The target is a bacterial manganese transport regulator. Its binding site is a largely hydrophobic surface of helices and loops, rich in leucine and tyrosine, with acidic residues nearby.

Target sequence: MKEKLKLTPVMEDYLKNIYYEIEEKGKCSIVELSKRIGTKPSSVSEMVDRLEQKGLVKHERYSDIKLTEIGKKIALEVIRHHRLIELYLLKSLGYDYEKLHNEAENLEHYISSDLAKAIYEFLGKPKFDPHGHPIPDEKGNLPKTENLPLSELLTNDNFLVVEIPDSDKKLTKFLYENSIVPNNKGKVIEKNEVAGYMKILLEKEVILSLEISKLIKVKKL

Starting design, a 94-residue minibinder: GEAELIRRFEALKTPRDKGVFVLRVILRFGAERKFDDERLRRAFLRLQAAMLREAARFLRRAEEADDDDVENNPEADRRFERVMRTLFRFAAAS

The predicted pose of the binder on its target:
Amino acid sequence: MKEKLKLTPVMEDYLKNIYYEIEEKGKCSIVELSKRIGTKPSSVSEMVDRLEQKGLVKHERYSDIKLTEIGKKIALEVIRHHRLIELYLLKSLGYDYEKLHNEAENLEHYISSDLAKAIYEFLGKPKFDPHGHPIPDEKGNLPKTENLPLSELLTNDNFLVVEIPDSDKKLTKFLYENSIVPNNKGKVIEKNEVAGYMKILLEKEVILSLEISKLIKVKKL
Amino acid sequence: GEAELIRRFEALKTPRDKGVFVLRVILRFGAERKFDDERLRRAFLRLQAAMLREAARFLRRAEEADDDDVENNPEADRRFERVMRTLFRFAAAS
């Protein structure tokens, strides 16, 4: 789909980031999108106008940016390619966890749907990427998950790590080095809401801010 | 075969299309390979990683070169062509 529209990698990145803003915050403003992308609001506004001319977004002056149905399908297609590439880099090429996100960003715009399907089948038809993020199917549907933020657990709760953040390279490396990765089990040792931290035990004790704990999704055991 | 892959590559009109073609061959070749020797598998994976990096650099340059003011880089283009020919030889030998 995205190849037929002659979209640039920059346009695809915008659609992906608009999708993420809507999913994470319920809305997407020019200002918040400019912060996420790391460029000036005027440049963002100009690109949003170009995306609207292509029928991929809707944006009225002083309102939030919305994805059209086609724009959302393209964003999910890019996300599917990103997540399949991450898993391929990990399982086949042995990349370190902290490098997966950036390498996938460099490659995601250049694979076809047919190649993505070949990679998908080679990997055993995965539903989740190395960080536990759901992989959109060819129609843009996401696997259903029931999980909660680690920050919602209480002292003595046992948990299974399901999903971790992957956009901050230093955070991802820290989590990996402390065995905080999908399918590992742990226990909440202490939760101190006044001081704003949690202590958890996996292979060893790890202290996390409650803010970082919100980004880690778990299943309570 | 190698000759068929070269013909398809040379029939493409833009550097971007050529870069995308090579990148896709690299990824498909890796997705279809089986190894029964761990040493050969590791050597192949290192080669594939290097080829992916060169293809990605070529594509980045190709997108920048769409601007009228961007100069050609013949040495980088020759590096990419060596990657492409090496890849097509390996892909054809399977």

From the binder's second helix, Val20, Leu23, Leu27 and Ala31 cover target Tyr110, Leu107, Tyr88, Leu115 and Phe122, while Arg24 and Arg28 form salt bridges with target Glu3 and Asp114. From its third helix, Leu45 and Gln48 meet target Leu93, and Leu59 and Glu63 meet target Tyr110. All structures and binding effects described here are computational estimates that experiments would have to confirm.

With alanine in place of both Leu23 and Arg24, and phenylalanine in place of Leu45, the first candidate ranks lower than the start. It cannot be placed reliably on the target. The alanines probably give up Leu23's contact with target Leu107 and Tyr110 and Arg24's polar bonds, though the larger side chain at 45 may also matter.

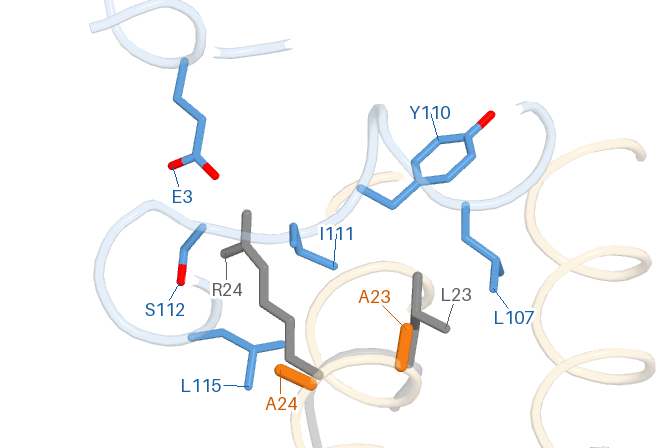
Alanine in place of Leu23 and Arg24, overlaid on the earlier pose near target Leu107 and Tyr110, with old side chains gray, new ones orange and target residues blue. Only one of the repeated predictions is pictured each time, with dashes for its possible hydrogen bonds; the discussion ignores those that don't recur across predictions.

Methionine in place of Leu27, glycine in place of Arg28 and aspartate in place of Glu63 are expected to reduce affinity. The binding mode becomes uncertain. Glycine cannot keep the salt bridge to target Asp114 and may loosen the second helix, but its effect is not isolated.

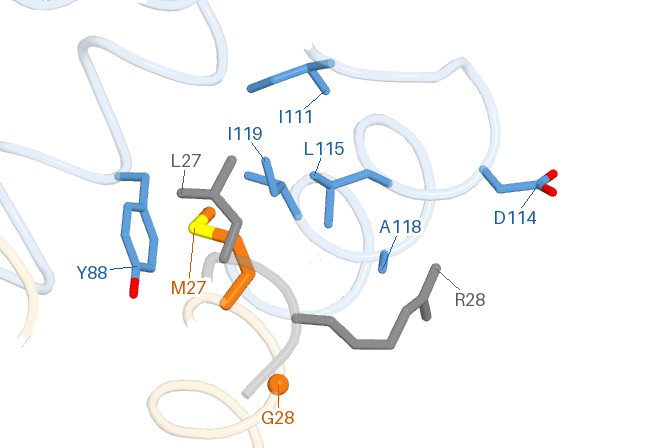
Methionine in place of Leu27 and glycine in place of Arg28, near target Tyr88, Asp114 and Leu115.

Next come alanine in place of Val20, isoleucine in place of Leu23 and lysine in place of Glu63, and predicted affinity falls. All three original residues touch target Tyr110, so disturbing that ring's surroundings is a plausible cause, although no dependable complex emerges to show it.

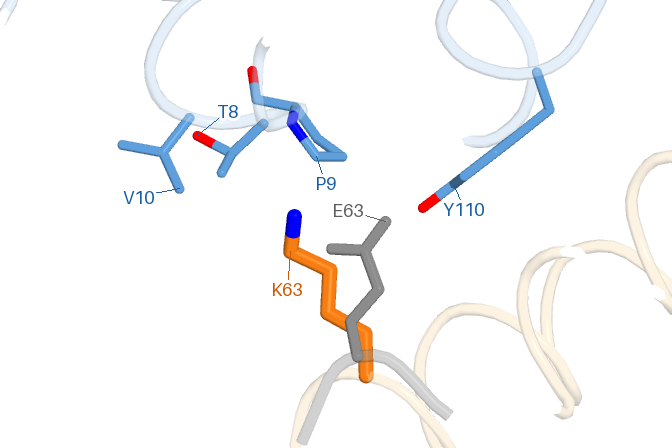
Lysine in place of Glu63, overlaid on the earlier pose near target Pro9 and Tyr110.

Phenylalanine in place of Leu27, threonine in place of Leu45 and methionine in place of Leu59 make the modelled interaction weaker. The leucines rest against target Tyr88, Leu115, Leu93 and Tyr110. Their replacements may fit these surfaces less well, but the new arrangement is unresolved.

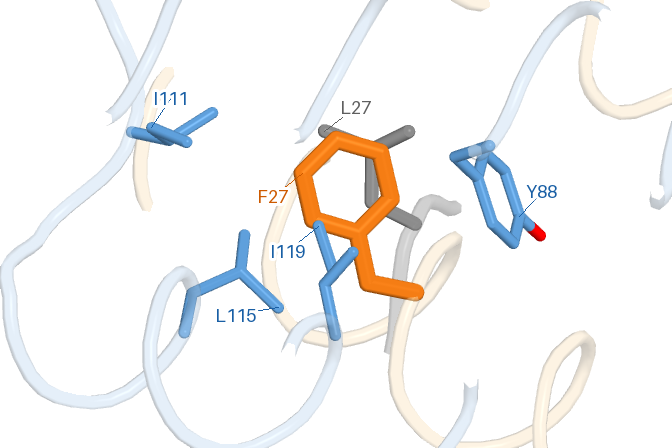
Phenylalanine in place of Leu27, overlaid on the earlier pose near target Tyr88 and Leu115.

A candidate with glutamate in place of Gln48 and glycine in place of Leu52 ranks lower, with no trustworthy placement. In the start, Gln48 hydrogen-bonds to target Tyr88 and Leu52 only grazes target Leu93. A charge beside this hydrophobic patch, or a more flexible third helix, could be responsible.

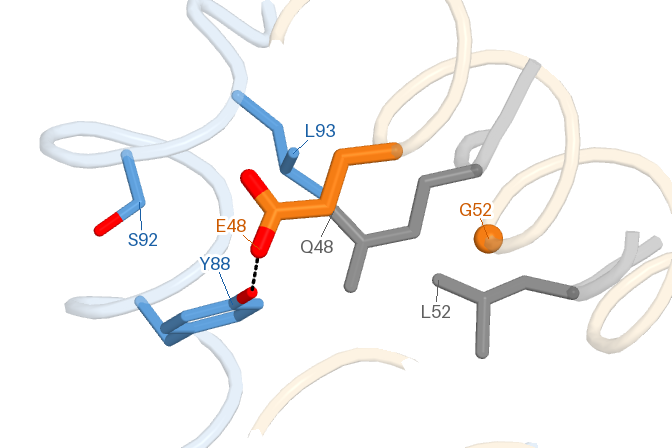
Glutamate in place of Gln48 and glycine in place of Leu52, near target Tyr88 and Leu93.

With tyrosine in place of Arg24 and leucine in place of Glu63, the modelled interface deteriorates. Its geometry is uncertain, but tyrosine cannot form the salt bridge to target Glu3, nor leucine the hydrogen bond to target Tyr110. The starting design remains the current lead.

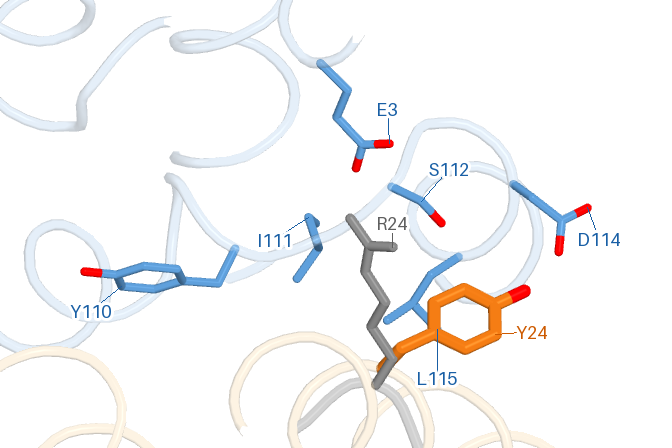
Tyrosine in place of Arg24, overlaid on the earlier pose near target Glu3, Tyr110 and Ser112.

Isoleucine in place of Val20 and lysine in place of Ala49 are expected to enhance affinity. Ile20 keeps the contact with target Tyr110 using a larger side chain, while Lys49 lies against target Tyr95, which alanine scarcely reaches. Either could help by burying more surface, and both carry forward in the current lead.

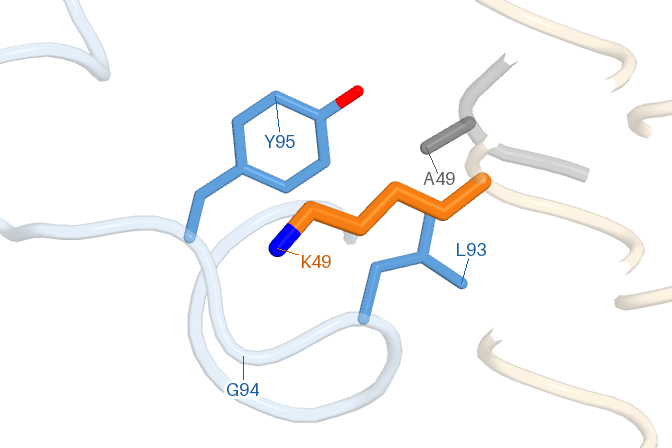
Lysine in place of Ala49, near target Leu93 and Tyr95.

With asparagine in place of Arg24, isoleucine in place of Ala31 and alanine in place of Leu45, predicted affinity rises sharply. Asn24 keeps the hydrogen bond to the backbone of target Tyr110 and adds one to that of Ser112. Ile31 extends alanine's contact with target Ile119 and Phe122 to Tyr88 and Ala118, while Ala45 retains target Leu93 but leaves Ser92. The salt bridges to target Glu3 and Asp114 disappear, suggesting that backbone bonding and fuller hydrophobic packing outweigh them. No single edit can take the credit, and all three join the current lead.

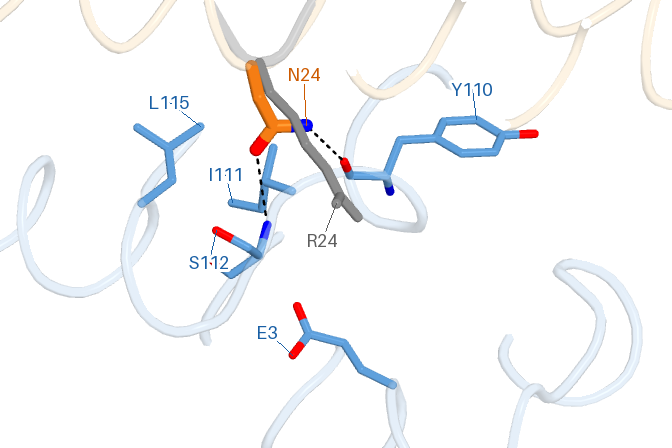
Asparagine in place of Arg24, near target Glu3, Tyr110 and Ser112.

Leucine in place of Arg28, tryptophan in place of Leu59 and threonine in place of Arg60 give a candidate that ranks far lower than the current lead. Leu28 still meets target Leu115, and Trp59 target Tyr110, but position 60 loses its faint touch on target Asn106. Elsewhere, binder Ala45 parts from target Leu93 and binder Glu63 from target Pro9. The bulky tryptophan may be displacing the third helix.

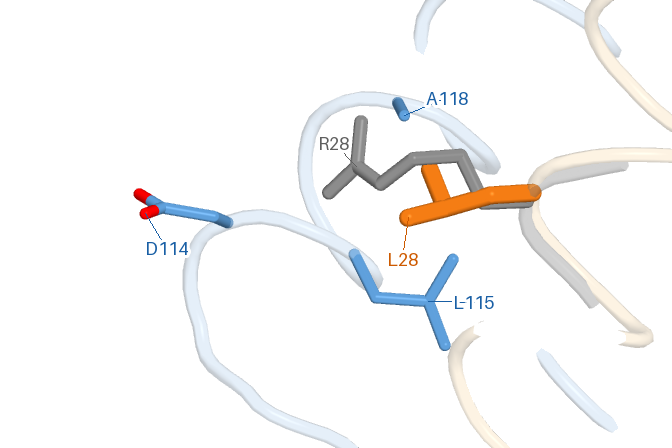
Leucine in place of Arg28, near target Asp114, Leu115 and Ala118.

Given alanine in place of Val22, methionine in place of Leu27 and leucine in place of Gln48, the modelled interaction gets weaker. Met27 reaches further, adding target Ile85 and Ile111 and a backbone hydrogen bond to Tyr88. However, Leu48 loses glutamine's bond and packing with that tyrosine, and binder Arg28 leaves target Leu115, losses that may outweigh the gains. Position 22 has no lasting target contact, so any effect there is probably indirect.

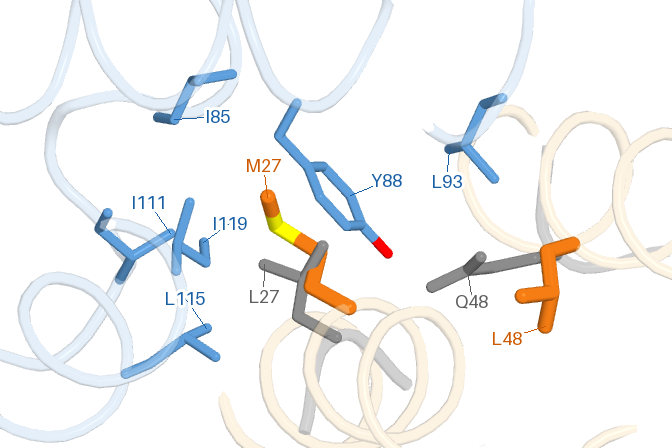
Methionine in place of Leu27 and leucine in place of Gln48, near target Ile85, Tyr88 and Leu93.

Tyrosine in place of Lys49, together with tryptophan in place of Leu59, is expected to reduce affinity greatly. The contacts do not explain this: target Tyr95 and Tyr110 stay engaged, Trp59 adds a hydrogen bond to the latter, and binder Arg28 regains its salt bridge to target Asp114. Tryptophan at 59 is now common to two steep predicted losses, which makes it a suspect.

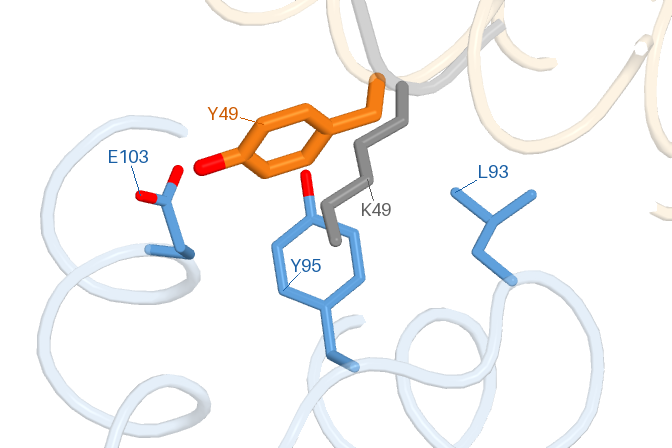
Tyrosine in place of Lys49, near target Leu93, Tyr95 and Glu103.

With methionine in place of Leu27, alanine in place of Arg28 and aspartate in place of Glu63, predicted affinity falls. Met27 and Asp63 keep their predecessors' partners, but Ala28 hardly reaches target Leu115 and binder Ile31 loses target Tyr88. Thinner packing along the second helix may be the cause, despite an added hydrogen bond from binder Asn24 to target Ser112.

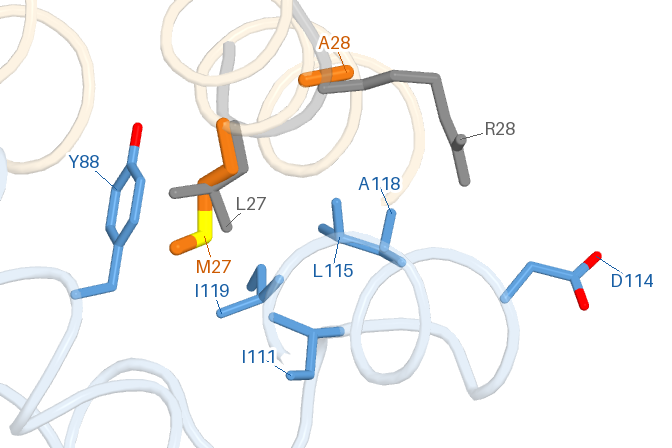
Methionine in place of Leu27 and alanine in place of Arg28, near target Tyr88, Asp114 and Leu115.

Threonine in place of Lys49 and aspartate in place of Glu63 leave predicted affinity about level. Thr49 still touches target Tyr95, and Asp63 keeps target Pro9 and the hydrogen bond to Tyr110 while giving up packing against that tyrosine. Binder Arg53 gains a salt bridge to target Glu103 as binder Ile31 loses target Ile119, so the changes may cancel. Neither edit carries forward.

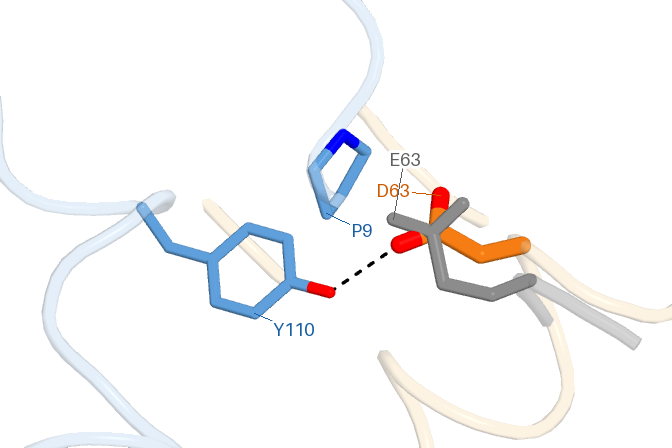
Aspartate in place of Glu63, near target Pro9 and Tyr110.

The candidate with arginine in place of Asn24 and phenylalanine in place of Gln48 ranks lower. Arg24 lacks the hydrogen bond to the backbone of target Ser112, and Phe48 keeps target Leu93 but loses Tyr88 altogether. The salt bridge from binder Arg28 to target Asp114 returns, apparently without making up the difference.

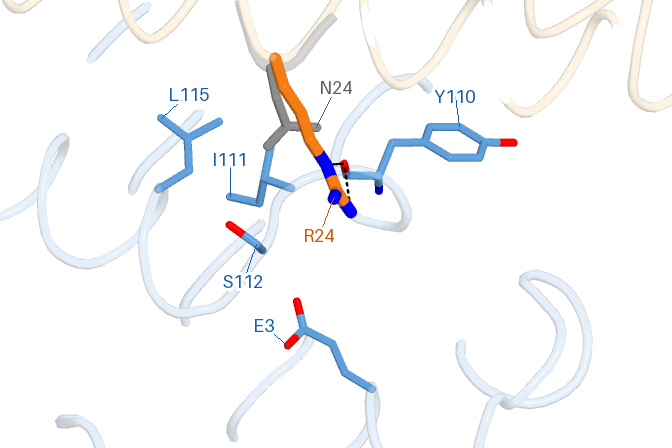
Arginine in place of Asn24, near target Tyr110, Ser112 and Leu115.

With glutamate in place of Arg53 and methionine in place of Leu59, the modelled interface deteriorates. The contacts offer little explanation: Met59 still lies against target Tyr110, and Glu53 brushes target Tyr95 where arginine has no stable partner. Methionine's flexibility, or a negative charge near target Glu103, might carry a cost.

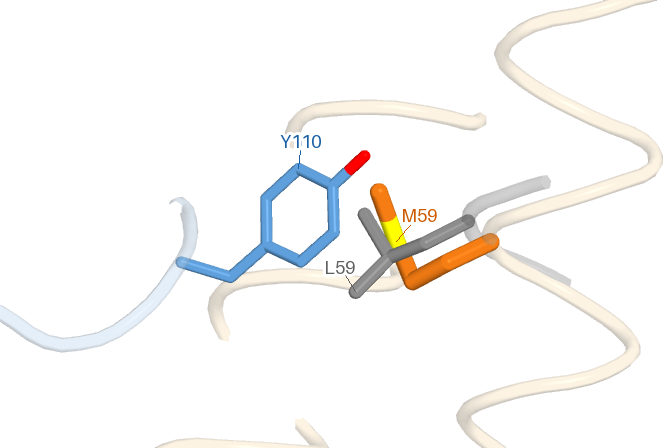
Methionine in place of Leu59, beside target Tyr110.

Alanine in place of Leu27 and glutamate in place of Leu59 make the modelled interaction far weaker, and no reliable complex forms. Alanine presumably leaves a gap against target Tyr88 and Leu115, while glutamate brings a charge to where leucine covers target Tyr110.

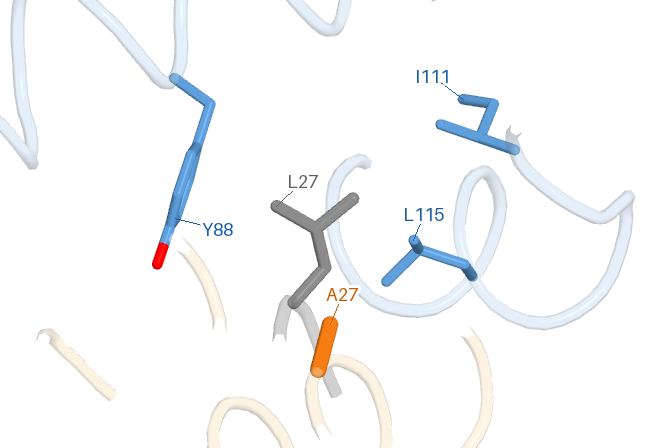
Alanine in place of Leu27, near target Tyr88, Ile111 and Leu115.

The best design overall is the eighth candidate, which carries Ile20, Asn24, Ile31, Ala45 and Lys49. It ranks far higher than the start, and its interface is predicted with confidence.

Final sequence: GEAELIRRFEALKTPRDKGIFVLNVILRFGIERKFDDERLRRAFARLQKAMLREAARFLRRAEEADDDDVENNPEADRRFERVMRTLFRFAAAS

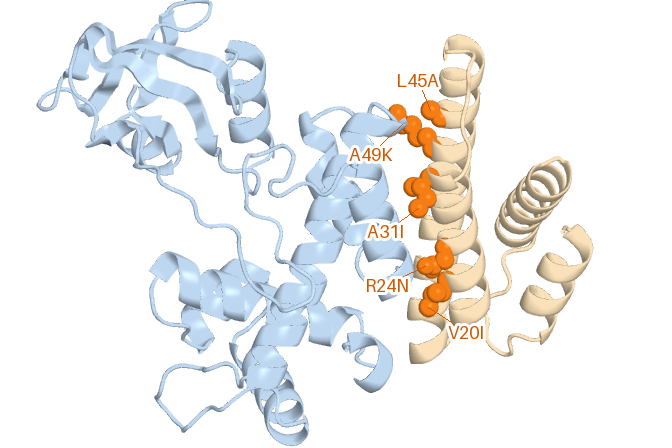
The whole final complex, with the target pale blue, the binder pale orange and side chains that differ from the start as orange spheres.

The predictions favor a binder whose second helix presents a run of aliphatic side chains: Ile20 and Leu23 at target Tyr110, Leu27 against target Tyr88 and Leu115, and Ile31 reaching target Ala118, Ile119 and Phe122. They also favor neutral hydrogen bonders, with asparagine at 24 for the target's loop backbone and glutamine at 48 for target Tyr88. On the third helix, the preferred partners for target Tyr110 are leucine at 59 and an acidic residue at 63. Alanine appears sufficient at 45, and either lysine or threonine at 49 reaches target Tyr95.

Because the edits come in groups, each preference is an inference. The predictions argue against tryptophan or a charge at binder position 59, replacing Leu27 or Gln48, shortening Arg28, and putting glycine in the helices. Salt bridges to target Glu3 and Asp114 appear dispensable, with close hydrophobic fit and well-placed hydrogen bonds expected to matter more.